Biochemist: The target is a DUF3253 domain-containing protein from Cyclobacteriaceae, and the binder is a small helical protein.

Target sequence: MSISIPSDHPHILADAIMEMCRVKKGESFCPSEVVKWIYPESWYHFMEEVTTEMMKLYQSGKIEVTQNHLPIPMEGIPKGEVRIKAKF

Starting binder sequence: SKRLYRKAKKILKNAPNGKEALEALLEALKTAKTEEERKKAMKKFAKKMIKLKKSPSPNDRKEYLRMLAVLNIIADYYGIDADEILEEVEQ

The structures and the binding outcomes we discuss are all computed; none has been measured. The starting design is our first baseline. Step 1 joins two mutations in the binder's helix 4, R61V + R66P. In the baseline, R61 forms a salt bridge with the target's E19 and sits close to the target's R22, while R66 hydrogen-bonds to the backbone of the target's W37 and rests against the target's I38. What happens?

Structural biologist: The double mutant is predicted to bind far more weakly. The model finds no placement it trusts, so there are no new contacts to read. A likely reason is that both positive charges are gone, and with them the partner for E19, but the pair can't be split into separate effects. The baseline stays as it was.

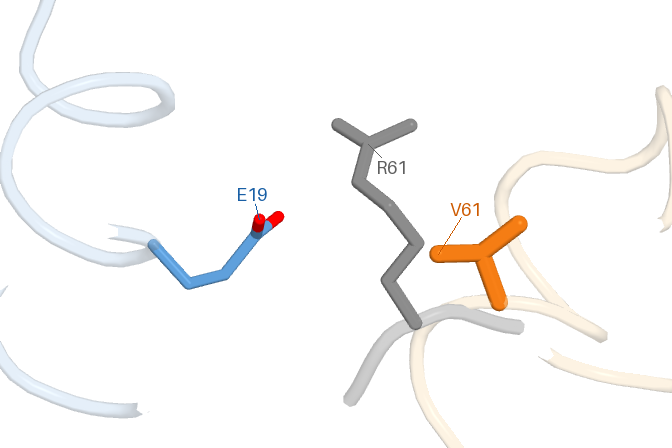
R61V, with the variant laid onto the earlier design's pose: old side chain gray, new one orange, and the target's E19 blue. Only one of the repeated predictions is pictured each time, with dashes for its possible hydrogen bonds; the discussion ignores those that don't recur across predictions.

Biochemist: Step 2 stays in helix 4 with A69K + N72Q. Binder A69 lies against the target's Y39, and binder N72 against the target's I12. Both replacements are longer. Does the surface have room?

Structural biologist: Apparently not for this pair, which is predicted to bind far more weakly, again without a pose worth trusting. Extra length where the binder had short side chains may be the problem, though we can't say which mutation matters more. Neither is kept.

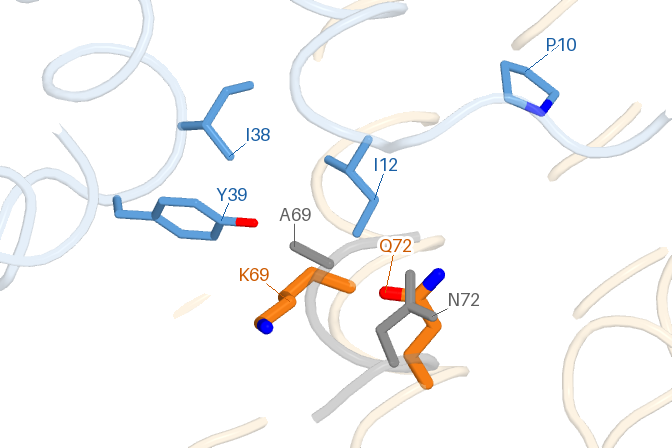
A69K and N72Q, shown with the target's P10, I12, I38 and Y39.

Biochemist: Step 3 is K7E + L65V. Binder K7, in helix 1, makes only slight contact with the target's S42. Binder L65, in helix 4, is much more involved, touching the target's D15, A16, E19 and I38. Valine is still greasy, only shorter.

Structural biologist: The prediction is weaker binding, though not a collapse. E7 now touches the target's S4. V65 keeps A16, E19 and I38, picks up W37, and loses D15. The whole pose shifts as well: binder R61 moves off E19 and onto the target's V23, and binder A69 loses Y39. The smaller valine may fill its site less well, but K7E changed at the same time. The baseline is unchanged.

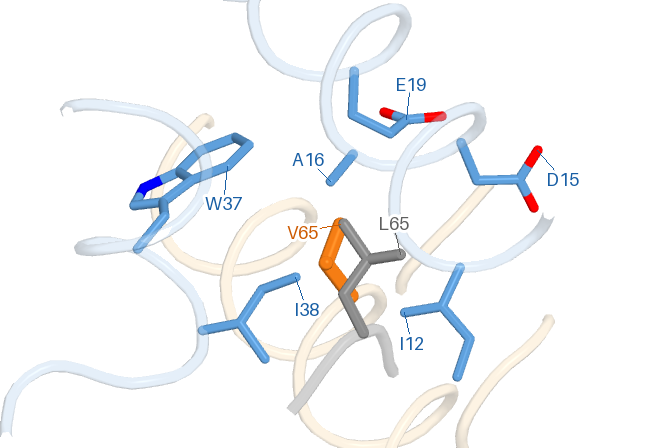
L65V, shown with the target's I12, D15, A16, E19, W37 and I38.

Biochemist: Step 4 is a single mutation, D83N, in the binder's helix 5. D83 has no steady contact with the target. Can it matter at all?

Structural biologist: It does in the model: the variant is predicted to bind more tightly, and D83N is carried forward into a new baseline. N83 makes only a faint contact with the target's D8. Since D8 is acidic, removing a negative charge nearby probably eases some repulsion.

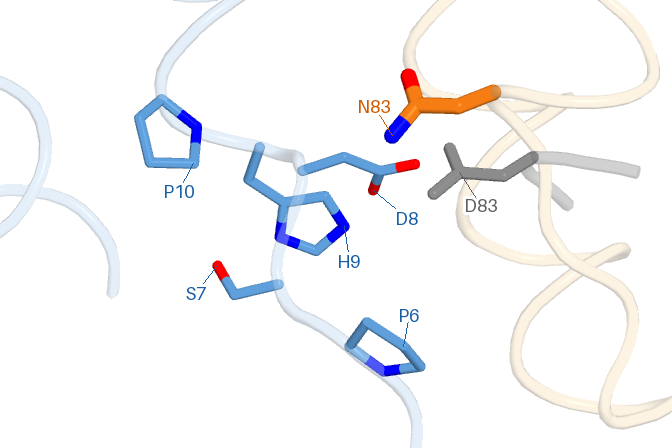
D83N, shown with the target's P6, S7, D8, H9 and P10.

Biochemist: In step 5, R61K tests the salt bridge to the target's E19 by itself. Lysine keeps the positive charge, and R61 is also close to the target's R22. Is charge all that's needed?

Structural biologist: Seemingly not. This one conservative mutation is predicted to bind far more weakly, and the model no longer places the binder with confidence. Lysine's smaller, differently shaped charged end may be a poorer match for E19, but without a reliable pose the contacts can't confirm that. The baseline keeps R61.

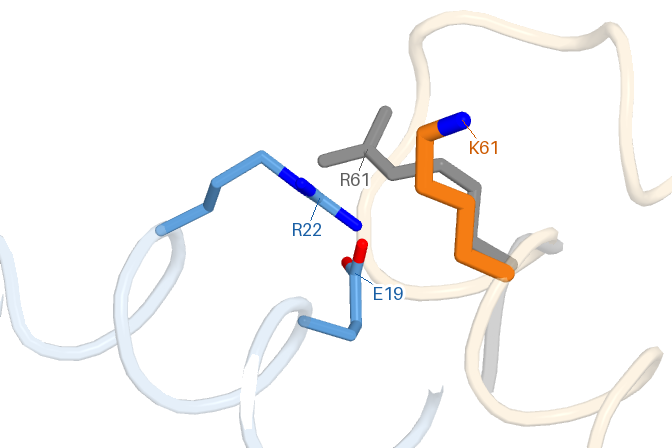
R61K, with the variant laid onto the earlier design's pose, alongside the target's E19 and R22.

Biochemist: Step 6 pairs R61H with a change at its neighbor, K62M. Binder K62 lies against the target's W37, an aromatic residue that might welcome a greasy partner.

Structural biologist: M62 does spread out, reaching the target's A16, E19, W37 and I38, yet the pair is predicted to bind more weakly than the baseline. H61 still touches E19 and hydrogen-bonds to it, but the salt bridge is no longer seen. Histidine is often neutral, so a weaker charge pairing is one plausible reason. Elsewhere, binder L65 loses E19 and binder N72 loses I12. Neither mutation is kept, and K62M hasn't been judged on its own.

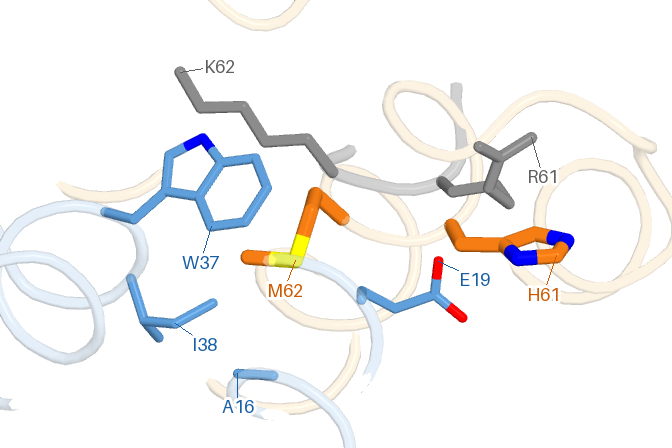
R61H and K62M, shown with the target's A16, E19, W37 and I38.

Biochemist: Step 7 is N72G alone. In the current baseline, binder N72 touches the target's H9 and I12. Glycine takes the side chain away altogether.

Structural biologist: Weaker binding is predicted, and G72 has no steady contact with the target. The simplest inference is that the side chain at 72 was doing useful work against H9 and I12. N72 remains.

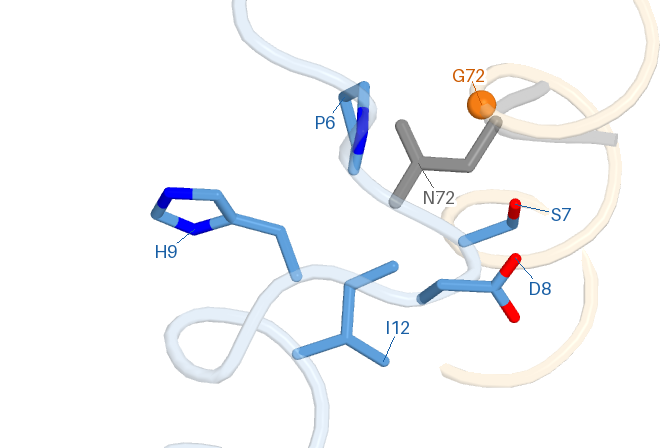
N72G, shown with the target's P6, S7, D8, H9 and I12.

Biochemist: Step 8 isolates the other arginine with R66N. R66 hydrogen-bonds to the backbone of the target's W37 and lies against the target's I38. Asparagine can also hydrogen-bond, but it's shorter and uncharged.

Structural biologist: The variant is predicted to bind more weakly. N66 does hydrogen-bond to W37, but its contact with I38 is gone, and the binder settles in a different pose. Asparagine's shorter reach may be why. R66 stays in the baseline.

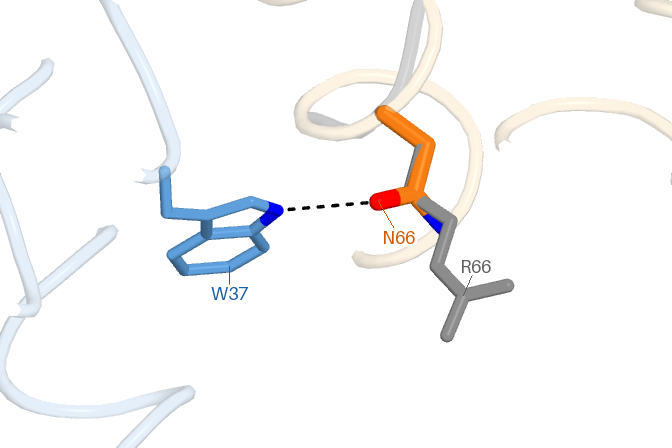
R66N, with the old binder laid onto the new pose, alongside the target's W37.

Biochemist: Step 9 goes the other way at the same position: R66Y. Tyrosine is large and aromatic, with a polar end, and it would face the same W37 and I38.

Structural biologist: Size doesn't rescue it. R66Y is predicted to bind far more weakly, with no dependable pose. Tyrosine lacks arginine's charge and flexibility, which may be what this spot uses, but there are no contacts to test the idea. The baseline is untouched.

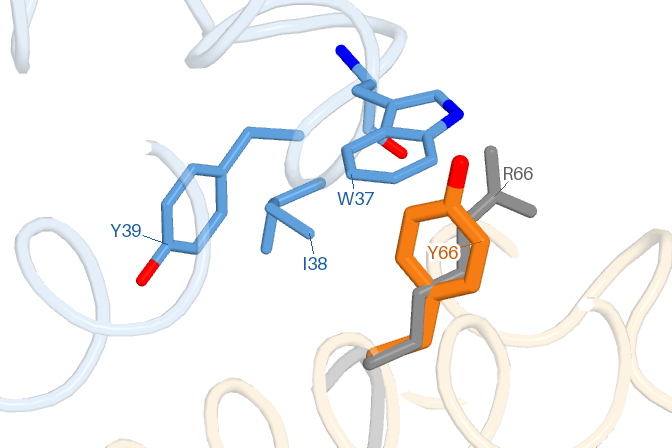
R66Y, with the variant laid onto the earlier design's pose, alongside the target's W37, I38 and Y39.

Biochemist: Step 10 is K10R + L65Y. Binder K10, in helix 1, packs against the target's E41 and forms a salt bridge with it. L65 again faces the target's D15, A16, E19 and I38.

Structural biologist: Here the contacts and the outcome part ways. The pair is predicted to bind far more weakly, yet R10 keeps its salt bridge to E41, and Y65 keeps all of L65's partners, adds W37, and hydrogen-bonds to the backbone of D15. The pose shifts, though: binder R66 gains P40 and N83 gains H9, while binder N72 loses both H9 and I12. Tyrosine's bulk may push the binder out of its preferred position. Both mutations are dropped.

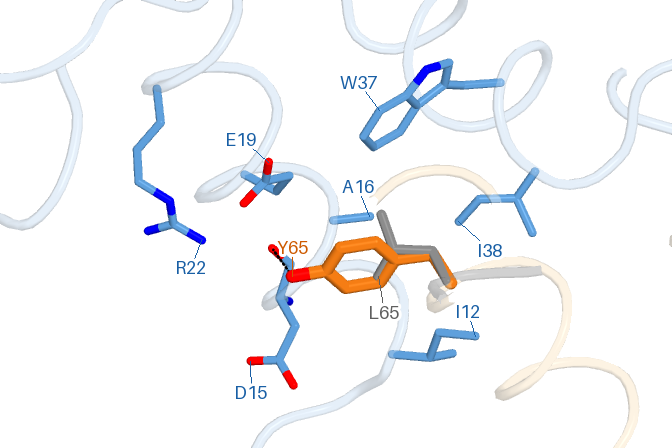
L65Y, with the old binder laid onto the new pose, alongside the target's I12, D15, A16, E19, R22, W37 and I38.

Biochemist: Step 11 shrinks the same residue with L65A and adds A82V in helix 5, where A82 has no steady contact with the target.

Structural biologist: This pair is also predicted to bind far more weakly, and no trustworthy pose emerges. Alanine offers much less greasy surface than leucine to the target's A16 and I38, a reasonable suspect, although A82V can't be cleared. The baseline keeps L65 and A82.

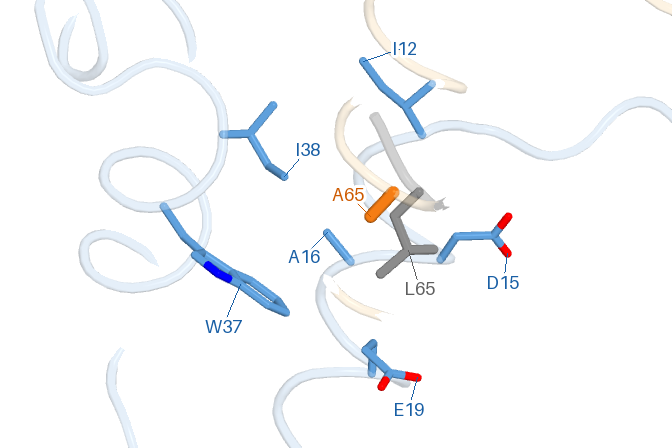
L65A, shown with the target's I12, D15, A16, E19, W37 and I38.

Biochemist: Step 12 is K62Q + L68M, both in helix 4. Binder K62 lies against the target's W37, and binder L68 against the target's I12.

Structural biologist: Together they are predicted to bind more tightly, so both are carried forward. Q62 still lies against W37, now without a charge. M68 keeps I12 and also reaches the target's P10, while binder N72 loses its steady contact with I12. Methionine's longer, flexible side chain may account for the added contact, but the gain belongs to the pair.

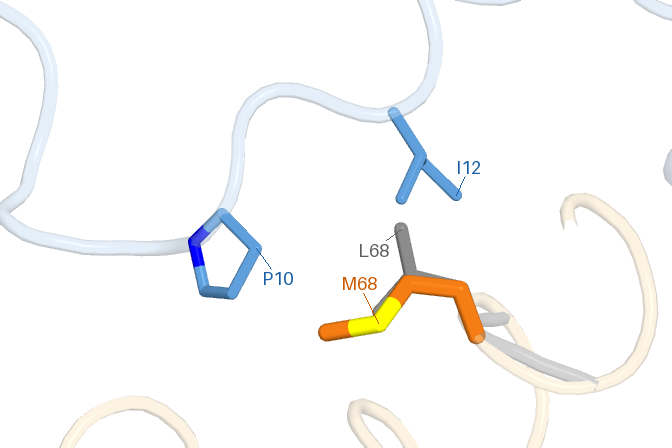
L68M, shown with the target's P10 and I12.

Biochemist: Step 13 is R66F + I73V. R66 has its usual partners, the backbone of W37 and the side of I38. Binder I73, also in helix 4, only grazes the target's Y39.

Structural biologist: The prediction is far weaker binding, and the model can't place the binder reliably. Phenylalanine can't replace arginine's side-chain hydrogen bond to W37, which probably hurts. I73V is a milder change, but it wasn't tested separately. The baseline stands.

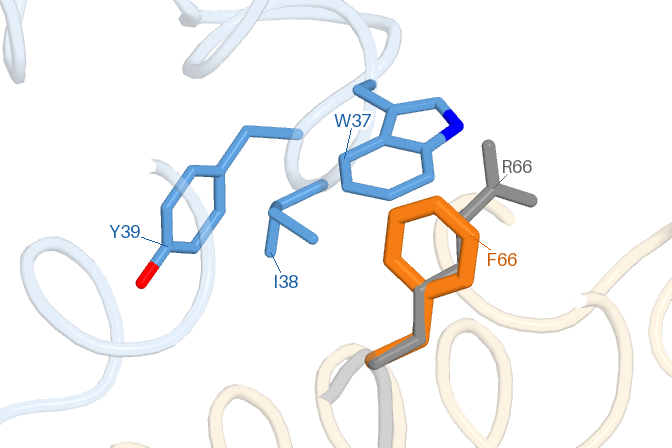
R66F, with the variant laid onto the earlier design's pose, alongside the target's W37, I38 and Y39.

Biochemist: Step 14 is K40E + N72D. Binder K40 is in helix 3 and has no steady contact with the target. Binder N72 now makes only light contact with the target's H9, P10 and I12.

Structural biologist: This pair is predicted to bind more tightly and becomes the new baseline. D72 hydrogen-bonds to H9 and lies more firmly against H9, P10 and I12. An acid suits a histidine, which can carry positive charge, so N72D is a plausible contributor. E40 still touches nothing on the target, so the contacts don't show whether K40E helps.

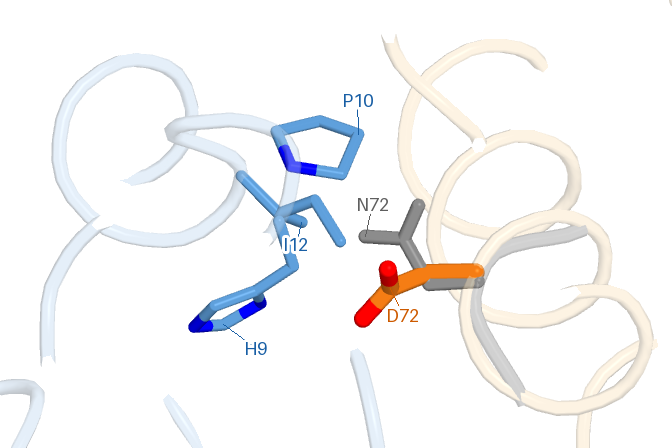
N72D, shown with the target's H9, P10 and I12.

Biochemist: Step 15 brings back R61K, this time with A69Q. R61 still has its salt bridge to the target's E19, and A69 now touches both I12 and Y39 on the target.

Structural biologist: The double mutant is predicted to bind far more weakly, with no confident placement. R61K alone had a similar result in step 5, so it could be enough to explain this one. That leaves A69Q unresolved, and neither mutation is kept.

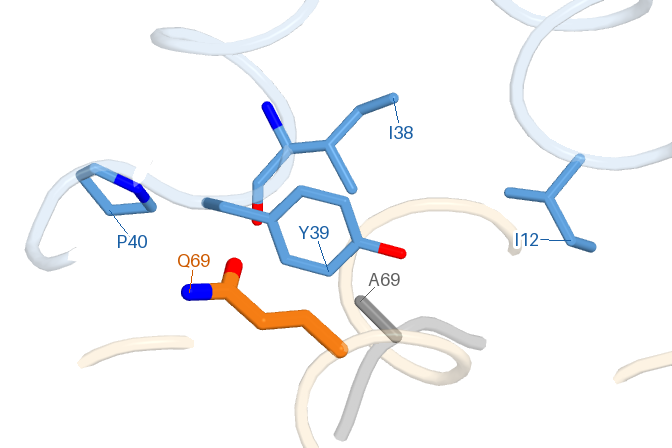
A69Q, shown with the target's I12, I38, Y39 and P40.

Biochemist: Step 16 is R61E + L65N. It reverses the charge facing the target's E19 and puts a polar side chain where L65 meets D15, A16, E19 and I38.

Structural biologist: Far weaker binding is predicted, and no pose can be relied on. Two negative charges facing each other, E61 and the target's E19, should repel. L65N may add to the loss, but the two aren't separated. The baseline keeps both original residues.

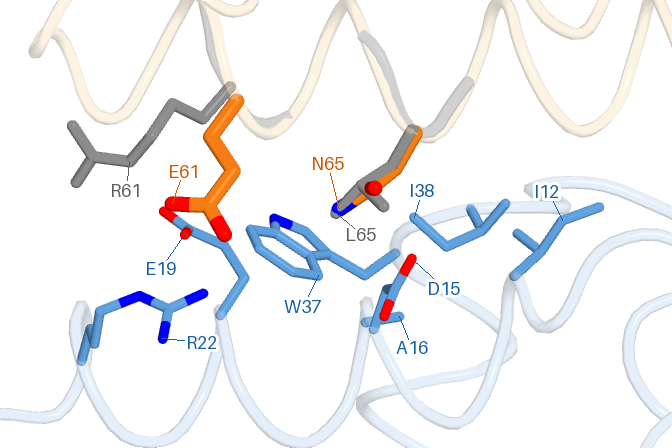
R61E and L65N, with the variant laid onto the earlier design's pose, alongside the target's I12, D15, A16, E19, R22, W37 and I38.

Biochemist: Step 17 is L65V + A82V. L65 has the same four partners, and A82 now rests against the target's P10.

Structural biologist: The pair is predicted to bind far more weakly. V65 touches A16, E19, W37 and I38, but V82 has no steady contact. The pose shifts much as it did with L65V in step 3: binder R61 leaves E19 for V23, M68 loses P10, and D72 loses H9. Valine's smaller size at 65 may again be involved, with A82V as a possible accomplice. The baseline is unchanged.

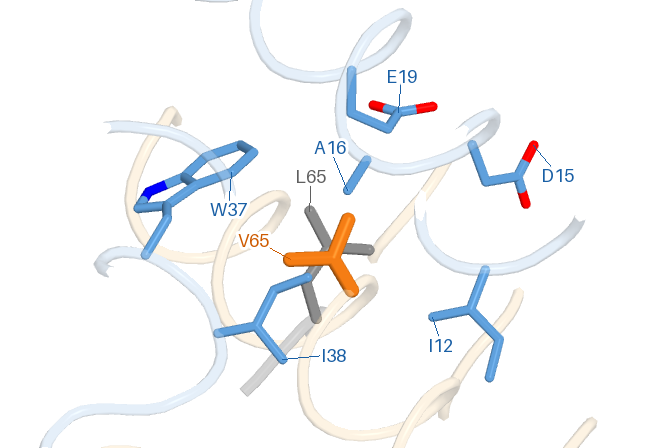
L65V, shown with the target's I12, D15, A16, E19, W37 and I38.

Biochemist: So which design comes out best, and what does it carry?

Structural biologist: The baseline from step 14 does. It carries K40E, K62Q, L68M, N72D and D83N, and is predicted to bind far more tightly than the starting design.

Best binder sequence: SKRLYRKAKKILKNAPNGKEALEALLEALKTAKTEEERKEAMKKFAKKMIKLKKSPSPNDRQEYLRMMAVLDIIADYYGIDANEILEEVEQ

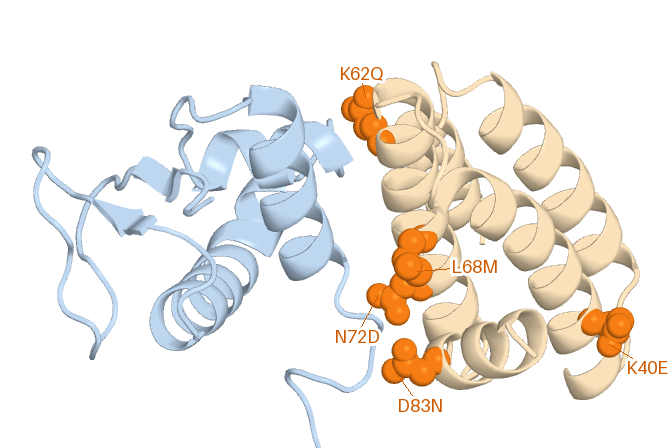
The whole complex, with the target pale blue, the binder pale orange, and the side chains that differ from the start as orange spheres.

Biochemist: What does this target want from a binder?

Structural biologist: The predictions favor a helix 4 that combines two arginines with a greasy center. Position 61 wants arginine facing the target's E19: lysine alone was predicted to be far worse, and valine, histidine and glutamate also lost ground in pairs. Position 66 wants arginine too, for the backbone of W37 and for I38. Asparagine and tyrosine each looked weaker there on their own.

Between them, position 65 favors leucine. Valine, alanine, tyrosine and asparagine all came out weaker, though always beside another mutation. Position 68 seems to suit methionine against P10 and I12, and position 62 an uncharged glutamine on W37, but those two were only tested together.

Near H9, position 72 needs a side chain, since glycine was predicted to be weaker, and a short acid looks best, with the caveat that K40E came along with it. At position 83, near D8, neutral asparagine is favored over aspartate. In helix 1, K10's salt bridge with E41 is worth keeping, though K10R was never tested alone.

What to avoid is swapping either arginine, even for something similar, or resizing L65. Longer side chains at A69 and a larger one at A82 are risky bets, not proven faults. And don't simply count contacts: K62M and L65Y both touched more of the target, in variants predicted to bind more weakly.